# Minibinder design review: NADH dehydrogenase 1 alpha subcomplex subunit 2

The target is NADH dehydrogenase [ubiquinone] 1 alpha subcomplex subunit 2, from Apinae.

Target sequence: MAAIKFGPQLKELRILLCQTSKSSQGVRDFIKQQYVPLKRSNPQFPVLIRECSDTEPVLYARYELGVEHRVSLQNLKSEEILKCIQELATSKPK

Starting binder: EKVYEFEAGGFKARLVRRGNRVRLYLSAGKEELPILMEVSLETAIKLARSFLEDFKEYYEEEENQ

Here is the predicted structure of the unmutated complex.
Amino acid sequence: MAAIKFGPQLKELRILLCQTSKSSQGVRDFIKQQYVPLKRSNPQFPVLIRECSDTEPVLYARYELGVEHRVSLQNLKSEEILKCIQELATSKPK
Amino acid sequence: EKVYEFEAGGFKARLVRRGNRVRLYLSAGKEELPILMEVSLETAIKLARSFLEDFKEYYEEEENQ
Repeated sequence: MAAIKFGPQLKELRILLCQTSKSSQGVRDFIKQQYVPLKRSNPQFPVLIRECSDTEPVLYARYELGVEHRVSLQNLKSEEILKCIQELATSKPK
Repeated sequence: EKVYEFEAGGFKARLVRRGNRVRLYLSAGKEELPILMEVSLETAIKLARSFLEDFKEYYEEEENQ
């Protein structure tokens, strides 16, 4: 089991989900299965969970200098979402 | 502000709600894990229970072997 470690370049993650849509099912699964281990590995790192009605699930990654990346989580599985987070954590903004 | 508390086998979850913003603190012994949420109260309670069970299950698996 690989633990994700957030580097200094990434400042914040925000996860937006819908409580009922099937396009958010993977996000709901991710939160149930992967969120707590992720936070335990990065206790000082803010990962906001935000509920939104009738919208697609989205991951926002905020970096230094106000740089922000937006990744659609629509119809992704929990493992794919974890992979997106890992890629964002190791990427450097350009 | 309202405070809600849940326990499961020595593990605690404390929800602090201020308006529509909720902070959840999961604790096990001396460890405390803050989780920030902007969700309805109903959703916050559901997530807090789920997170507490995940937190507890994680520690119990380690302790039992």

All structures and outcomes here are computed predictions, and none has been checked by experiment.

## Round 1: V22S, L36E, K56A and E63Q

Binder L36, on strand 4, rests against target L48 and pairs its backbone with target I49. Binder V22 on strand 3, and K56 and E63 on the helix, make no lasting target contact.

The set is computed to be favorable and becomes the template, the design that receives the next mutations. E36 keeps the backbone pairing but gives up the side-chain packing. The contacts do not explain the gain.

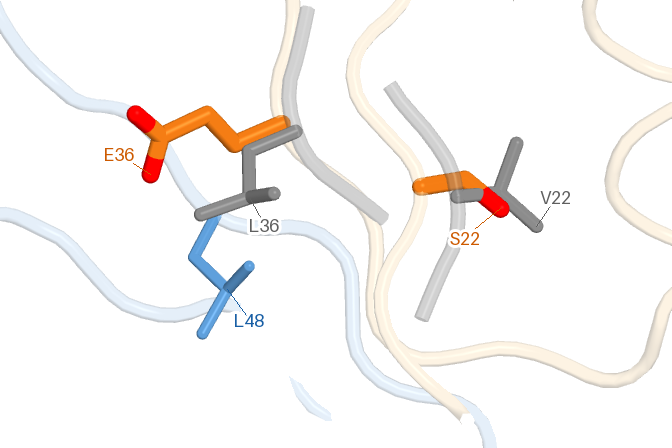
L36E and V22S with target L48, showing old side chains in gray, new ones in orange and target residues in blue. Dashes in these pictures mark polar contacts in a single prediction; the description keeps to bonds found in a majority of the models.

## Round 2: S40R, T43G, L47Y and Y58Q

The binder's loop residue S40 and helical T43 hydrogen-bond to target E51. Further along the helix, L47 grazes target I31 and I49, and Y58 lies against target P37 and R40.

Together the mutations are computed to be strongly unfavorable, and the template stands. No reliable binding pose emerges. Glycine removes a hydrogen-bonding hydroxyl and may loosen the helix, while tyrosine may crowd position 47.

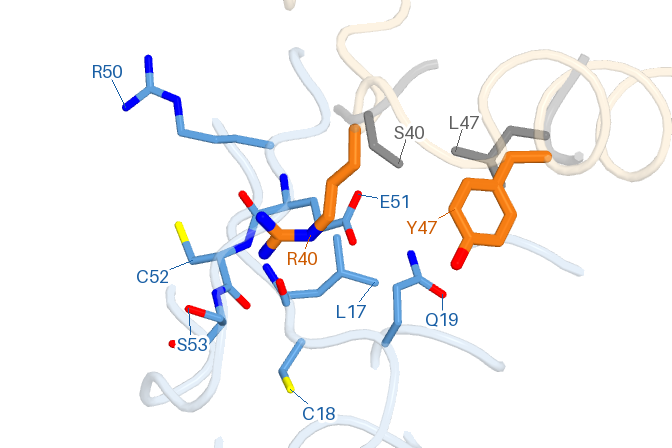
S40R and L47Y, laid onto the template's pose, with target L17, C18, Q19, R50, E51, C52 and S53.

## Round 3: S40R

Binder S40, which hydrogen-bonds to target E51, now changes alone.

The effect is computed to be neutral, so serine stays. Arginine keeps the backbone hydrogen bond and forms a salt bridge with E51, apparently an even trade. The loss in round 2 therefore probably involves the other mutations.

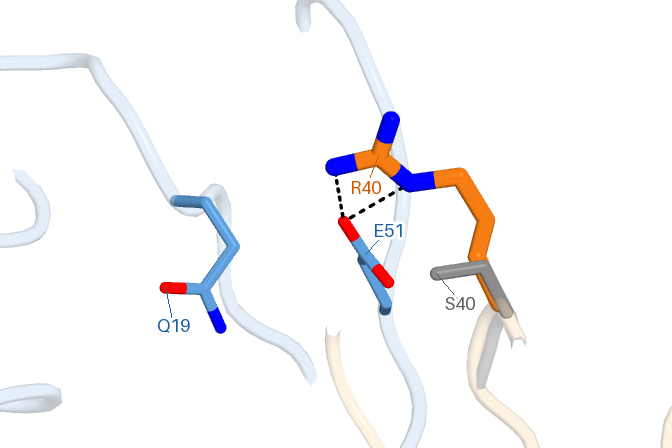
S40R with target Q19 and E51.

## Round 4: V39A

Binder V39, in the loop after strand 4, sits against target I49, R50 and E51.

Shortening it is computed to be neutral and is not adopted. Alanine only brushes E51, binder M37 leaves target I49, and binder S40 loses its backbone bond to E51. New contacts from binder Y58 to target V36 and the backbone of Q33 may compensate.

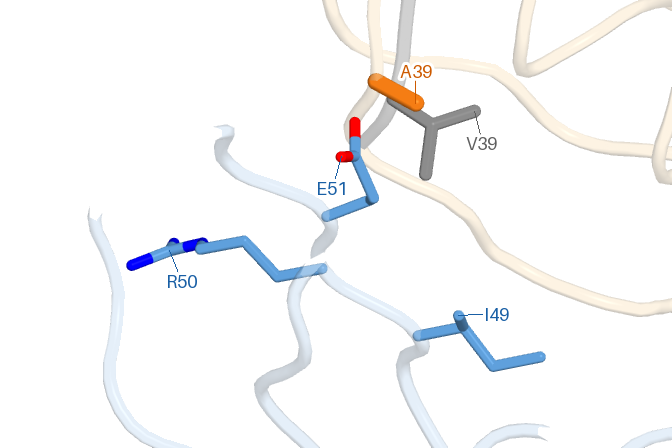
V39A with target I49, R50 and E51.

## Round 5: L33I

On binder strand 4, L33 lies across target K39, R40 and P43.

The swap is computed to make little difference, and leucine remains. Isoleucine still meets K39 and R40, suggesting that the lost P43 contact contributes little.

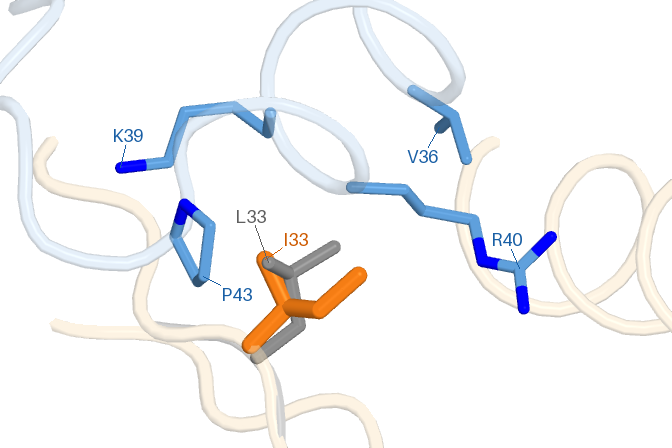
L33I with target V36, K39, R40 and P43.

## Round 6: Y58E

Binder Y58 reaches from the helix to target P37 and R40.

Glutamate is computed to be favorable here and enters the template. It keeps both contacts and adds a salt bridge to R40. The gain may come from charge pairing, from removing a bulky ring, or from both.

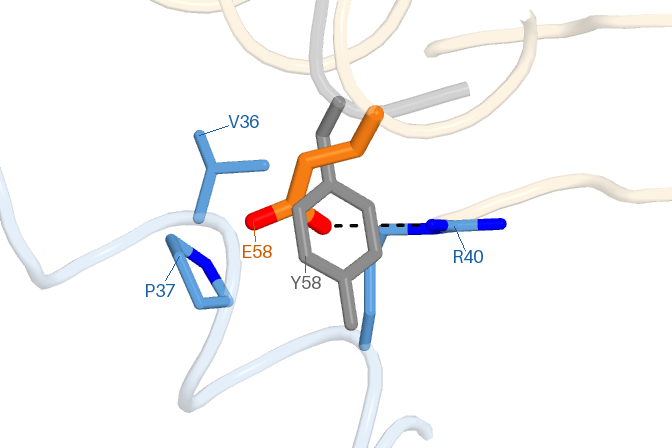
Y58E with target V36, P37 and R40.

## Round 7: V39A and F51L

Binder V39 now touches target I49 and E51. On the binder helix, F51 covers a hydrophobic patch formed by target I31, Y35, V36 and I49.

Computed to be favorable, the pair is carried forward. A39 only skims E51, and L51 touches the patch lightly. Binder T43 gains packing against target E51, while binder M37, S40 and E58 each lose some contact.

These lighter contacts do not explain the improvement. V39A is neutral on the earlier template, which points toward F51L or the combination, but F51L is not tested alone.

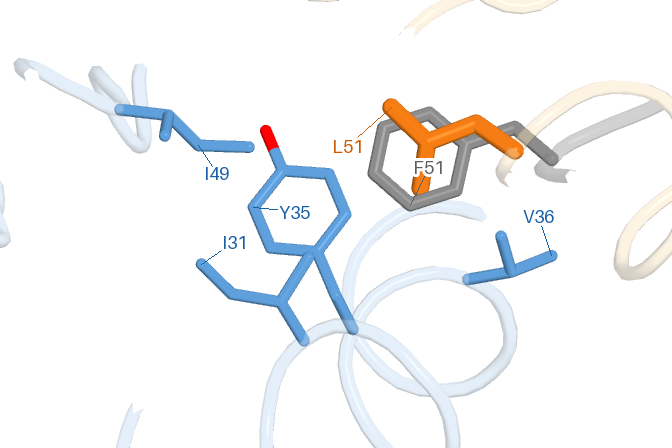
F51L with target I31, Y35, V36 and I49.

## Round 8: E36M, E38M, A39G and D54F

Binder E36 pairs its backbone with target I49. Binder E38 does so with target I49 and E51 and also forms a salt bridge with R50. Binder A39 brushes target E51, and helical D54 meets target K32 and V36.

This combination is computed to be highly unfavorable and is dropped. The binder can no longer be placed with confidence. Losing the charge opposite R50 is a plausible cause, though a looser loop or a bulky ring at position 54 could contribute.

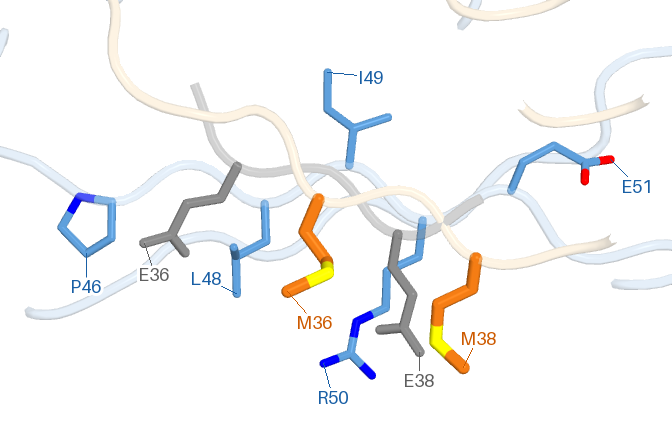
E38M and E36M with target P46, L48, I49, R50 and E51.

## Round 9: F55D

F55, on the binder helix, presses against target V36 and R40.

This single mutation is computed to be strongly unfavorable, so phenylalanine stays. The predicted pose becomes unreliable. Although aspartate could in principle pair with R40, the site probably needs a nonpolar surface against the valine and the arginine's aliphatic stem.

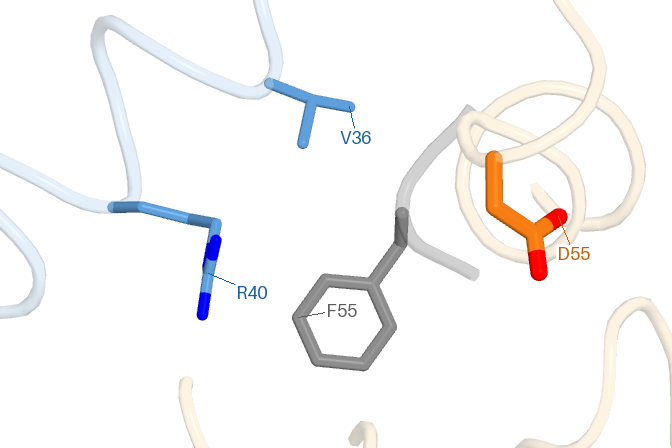
F55D, laid onto the template's pose, with target V36 and R40.

## Round 10: E31D, I35W, E36Q and E58D

Binder E31, on strand 4, and E58 both form salt bridges with target R40. Binder I35 leans on target Y35, and binder E36 pairs with target I49.

The result is computed to be unfavorable by a wide margin and is discarded. No dependable pose remains. The shorter aspartates may fall short of R40, or tryptophan may not fit beside Y35.

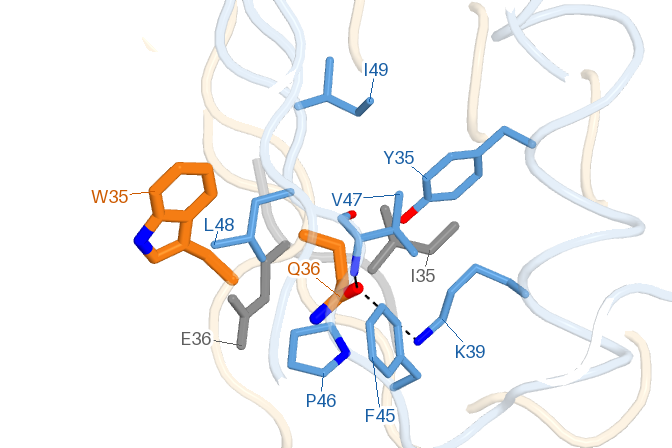
E36Q and I35W with target Y35, K39, F45, P46, V47, L48 and I49.

## Round 11: V3T and E58I

Binder V3, on strand 1, has no persistent target contact. Binder E58 touches target P37 and pairs with the charge of R40.

The change is computed to be neutral, leaving the template as it is. Isoleucine loses the salt bridge but rests against target V36 and P37, so nonpolar packing seems able to replace the charge pair.

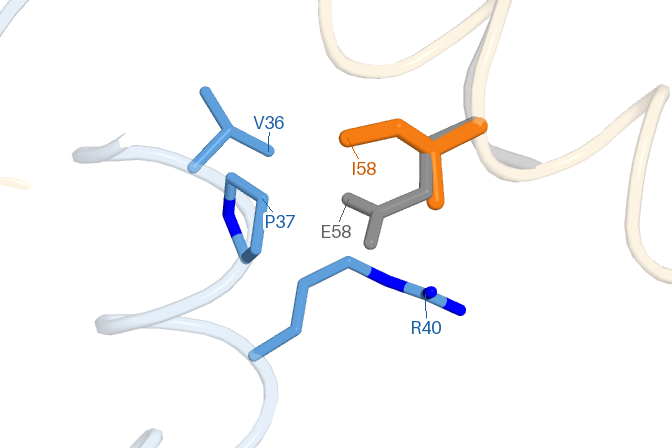
E58I with target V36, P37 and R40.

## Round 12: E31D, E36Q, E38D and F55V

Binder E31 and E38 form salt bridges with target R40 and R50, respectively. Binder E36 pairs with target I49, and binder F55 covers target V36 and R40.

The set is computed to be very unfavorable and is not kept. Its placement on the target is uncertain. Shortening the side chains at 31, 38 and 55 may weaken both salt bridges and packing, but the effects cannot be separated.

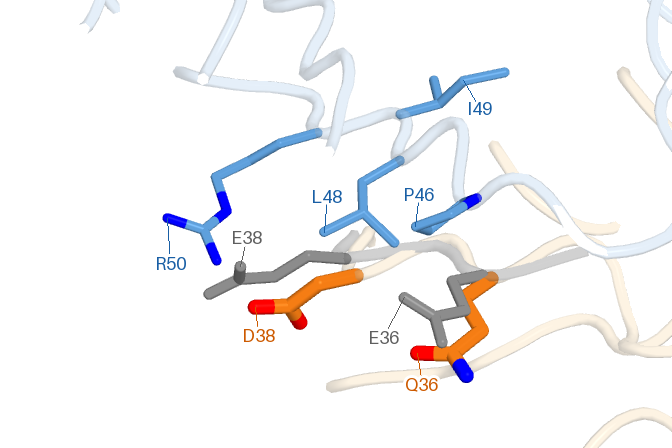
E38D and E36Q with target P46, L48, I49 and R50.

## Round 13: I35E and E58R

Binder I35 contacts target Y35, while binder E58 engages target P37 and R40.

The template again stands, as the pair is computed to be strongly unfavorable. No trustworthy pose is found. Glutamate may bury a charge against Y35, and arginine may repel R40.

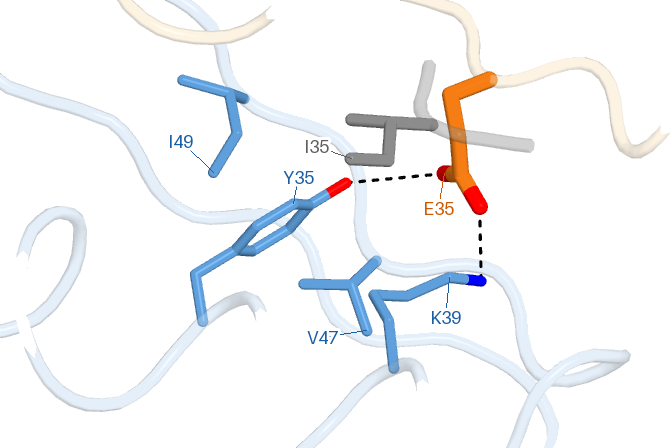
I35E with target Y35, K39, V47 and I49.

## Round 14: Y4F

Binder Y4, on strand 1, makes no sustained contact with the target.

Removing its hydroxyl is computed to be neutral, and tyrosine is retained. Phenylalanine also stays off the interface, which likely explains the result.

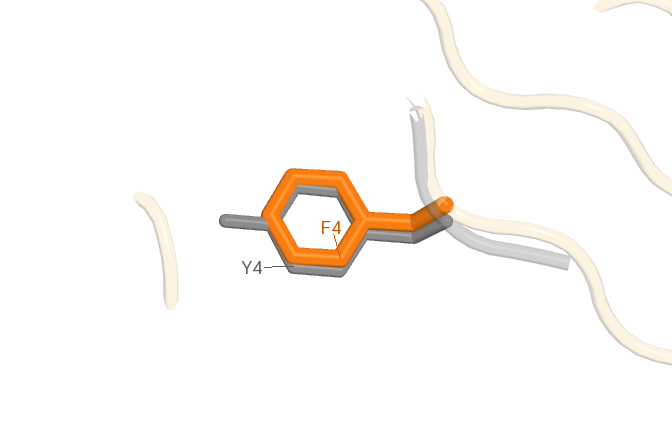
Y4F, with no target residue near enough to draw.

## Round 15: K12S and E58I

Binder K12, on strand 2, has no regular target partner, whereas binder E58 meets target P37 and R40.

These mutations are computed to be neutral overall and are set aside. S12 gains no contact, and I58 again settles against target V36 and P37, supporting the trade inferred in round 11.

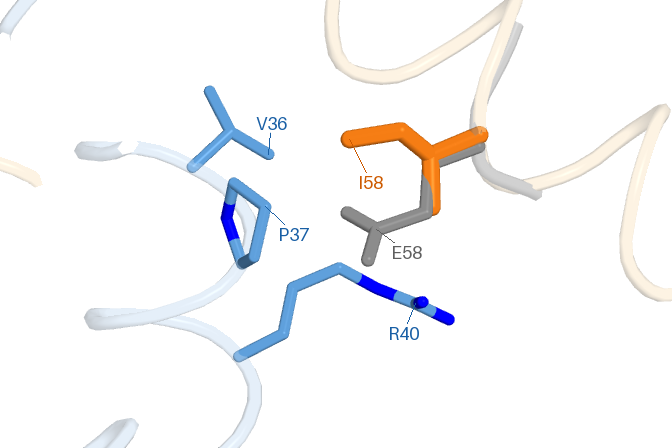
E58I beside target V36, P37 and R40.

## Round 16: E31W, I35W, E38T and Y59D

Binder E31 and E38 pair with the charges of target R40 and R50. Binder I35 touches target Y35, and Y59 on the binder helix grazes target R40.

The variant is computed to be highly unfavorable and is rejected. It yields no convincing pose. Lost salt bridges, crowding by the tryptophans, or both could be responsible.

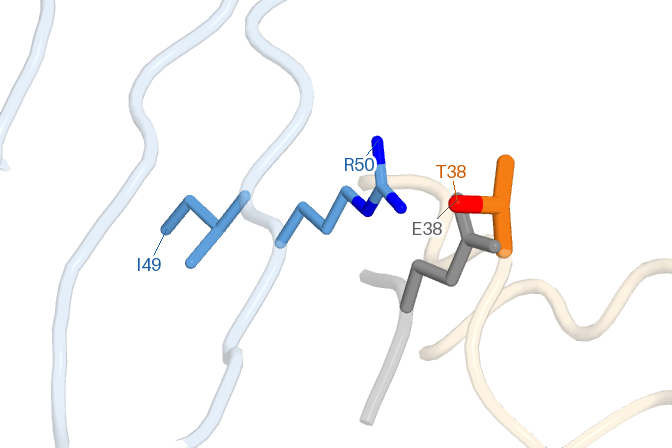
E38T with target I49 and R50.

## The resulting design

The best design is the template from round 7, carrying V22S, L36E, V39A, F51L, K56A, Y58E and E63Q. It is computed to be far more favorable than the start, and its interface is predicted with confidence.

Final binder: EKVYEFEAGGFKARLVRRGNRSRLYLSAGKEELPIEMEASLETAIKLARSLLEDFAEEYEEEQNQ

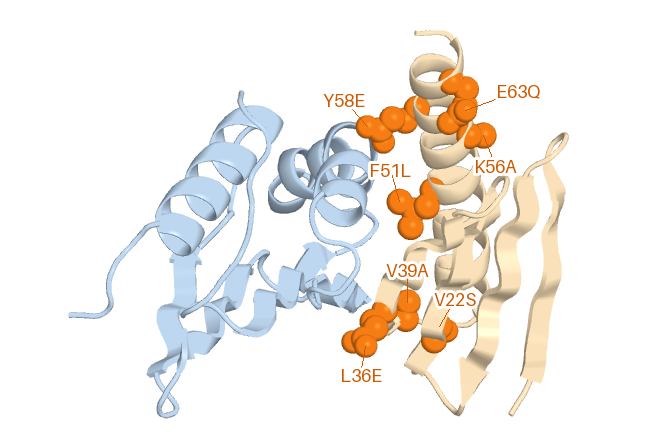
The final complex, with the target in pale blue, the binder in pale orange and side chains that differ from the start as orange spheres.

## What this target wants

The predictions favor a binder strand that pairs with the backbone of target I49 and E51 through binder positions 36 and 38. Beside it, binder E38 meets target R50, and binder T43 hydrogen-bonds to target Q19. Binder E31, E58 and E62 form salt bridges with target R40, although isoleucine serves about as well at 58.

Nonpolar packing accompanies these charges. The clearest case is binder F55 against target V36 and R40. Binder I35 covers target Y35, and either leucine or isoleucine at 33 lies along target K39 and R40. More bulk is not always preferred, since the best design has the smaller A39 and L51.

The predictions argue most directly against aspartate at binder position 55. They also discourage shortening or removing the acids at 31 and 38, tryptophan or glutamate at 35, glycine at 43, tyrosine at 47 and arginine at 58, though these warnings rest only on combined mutations.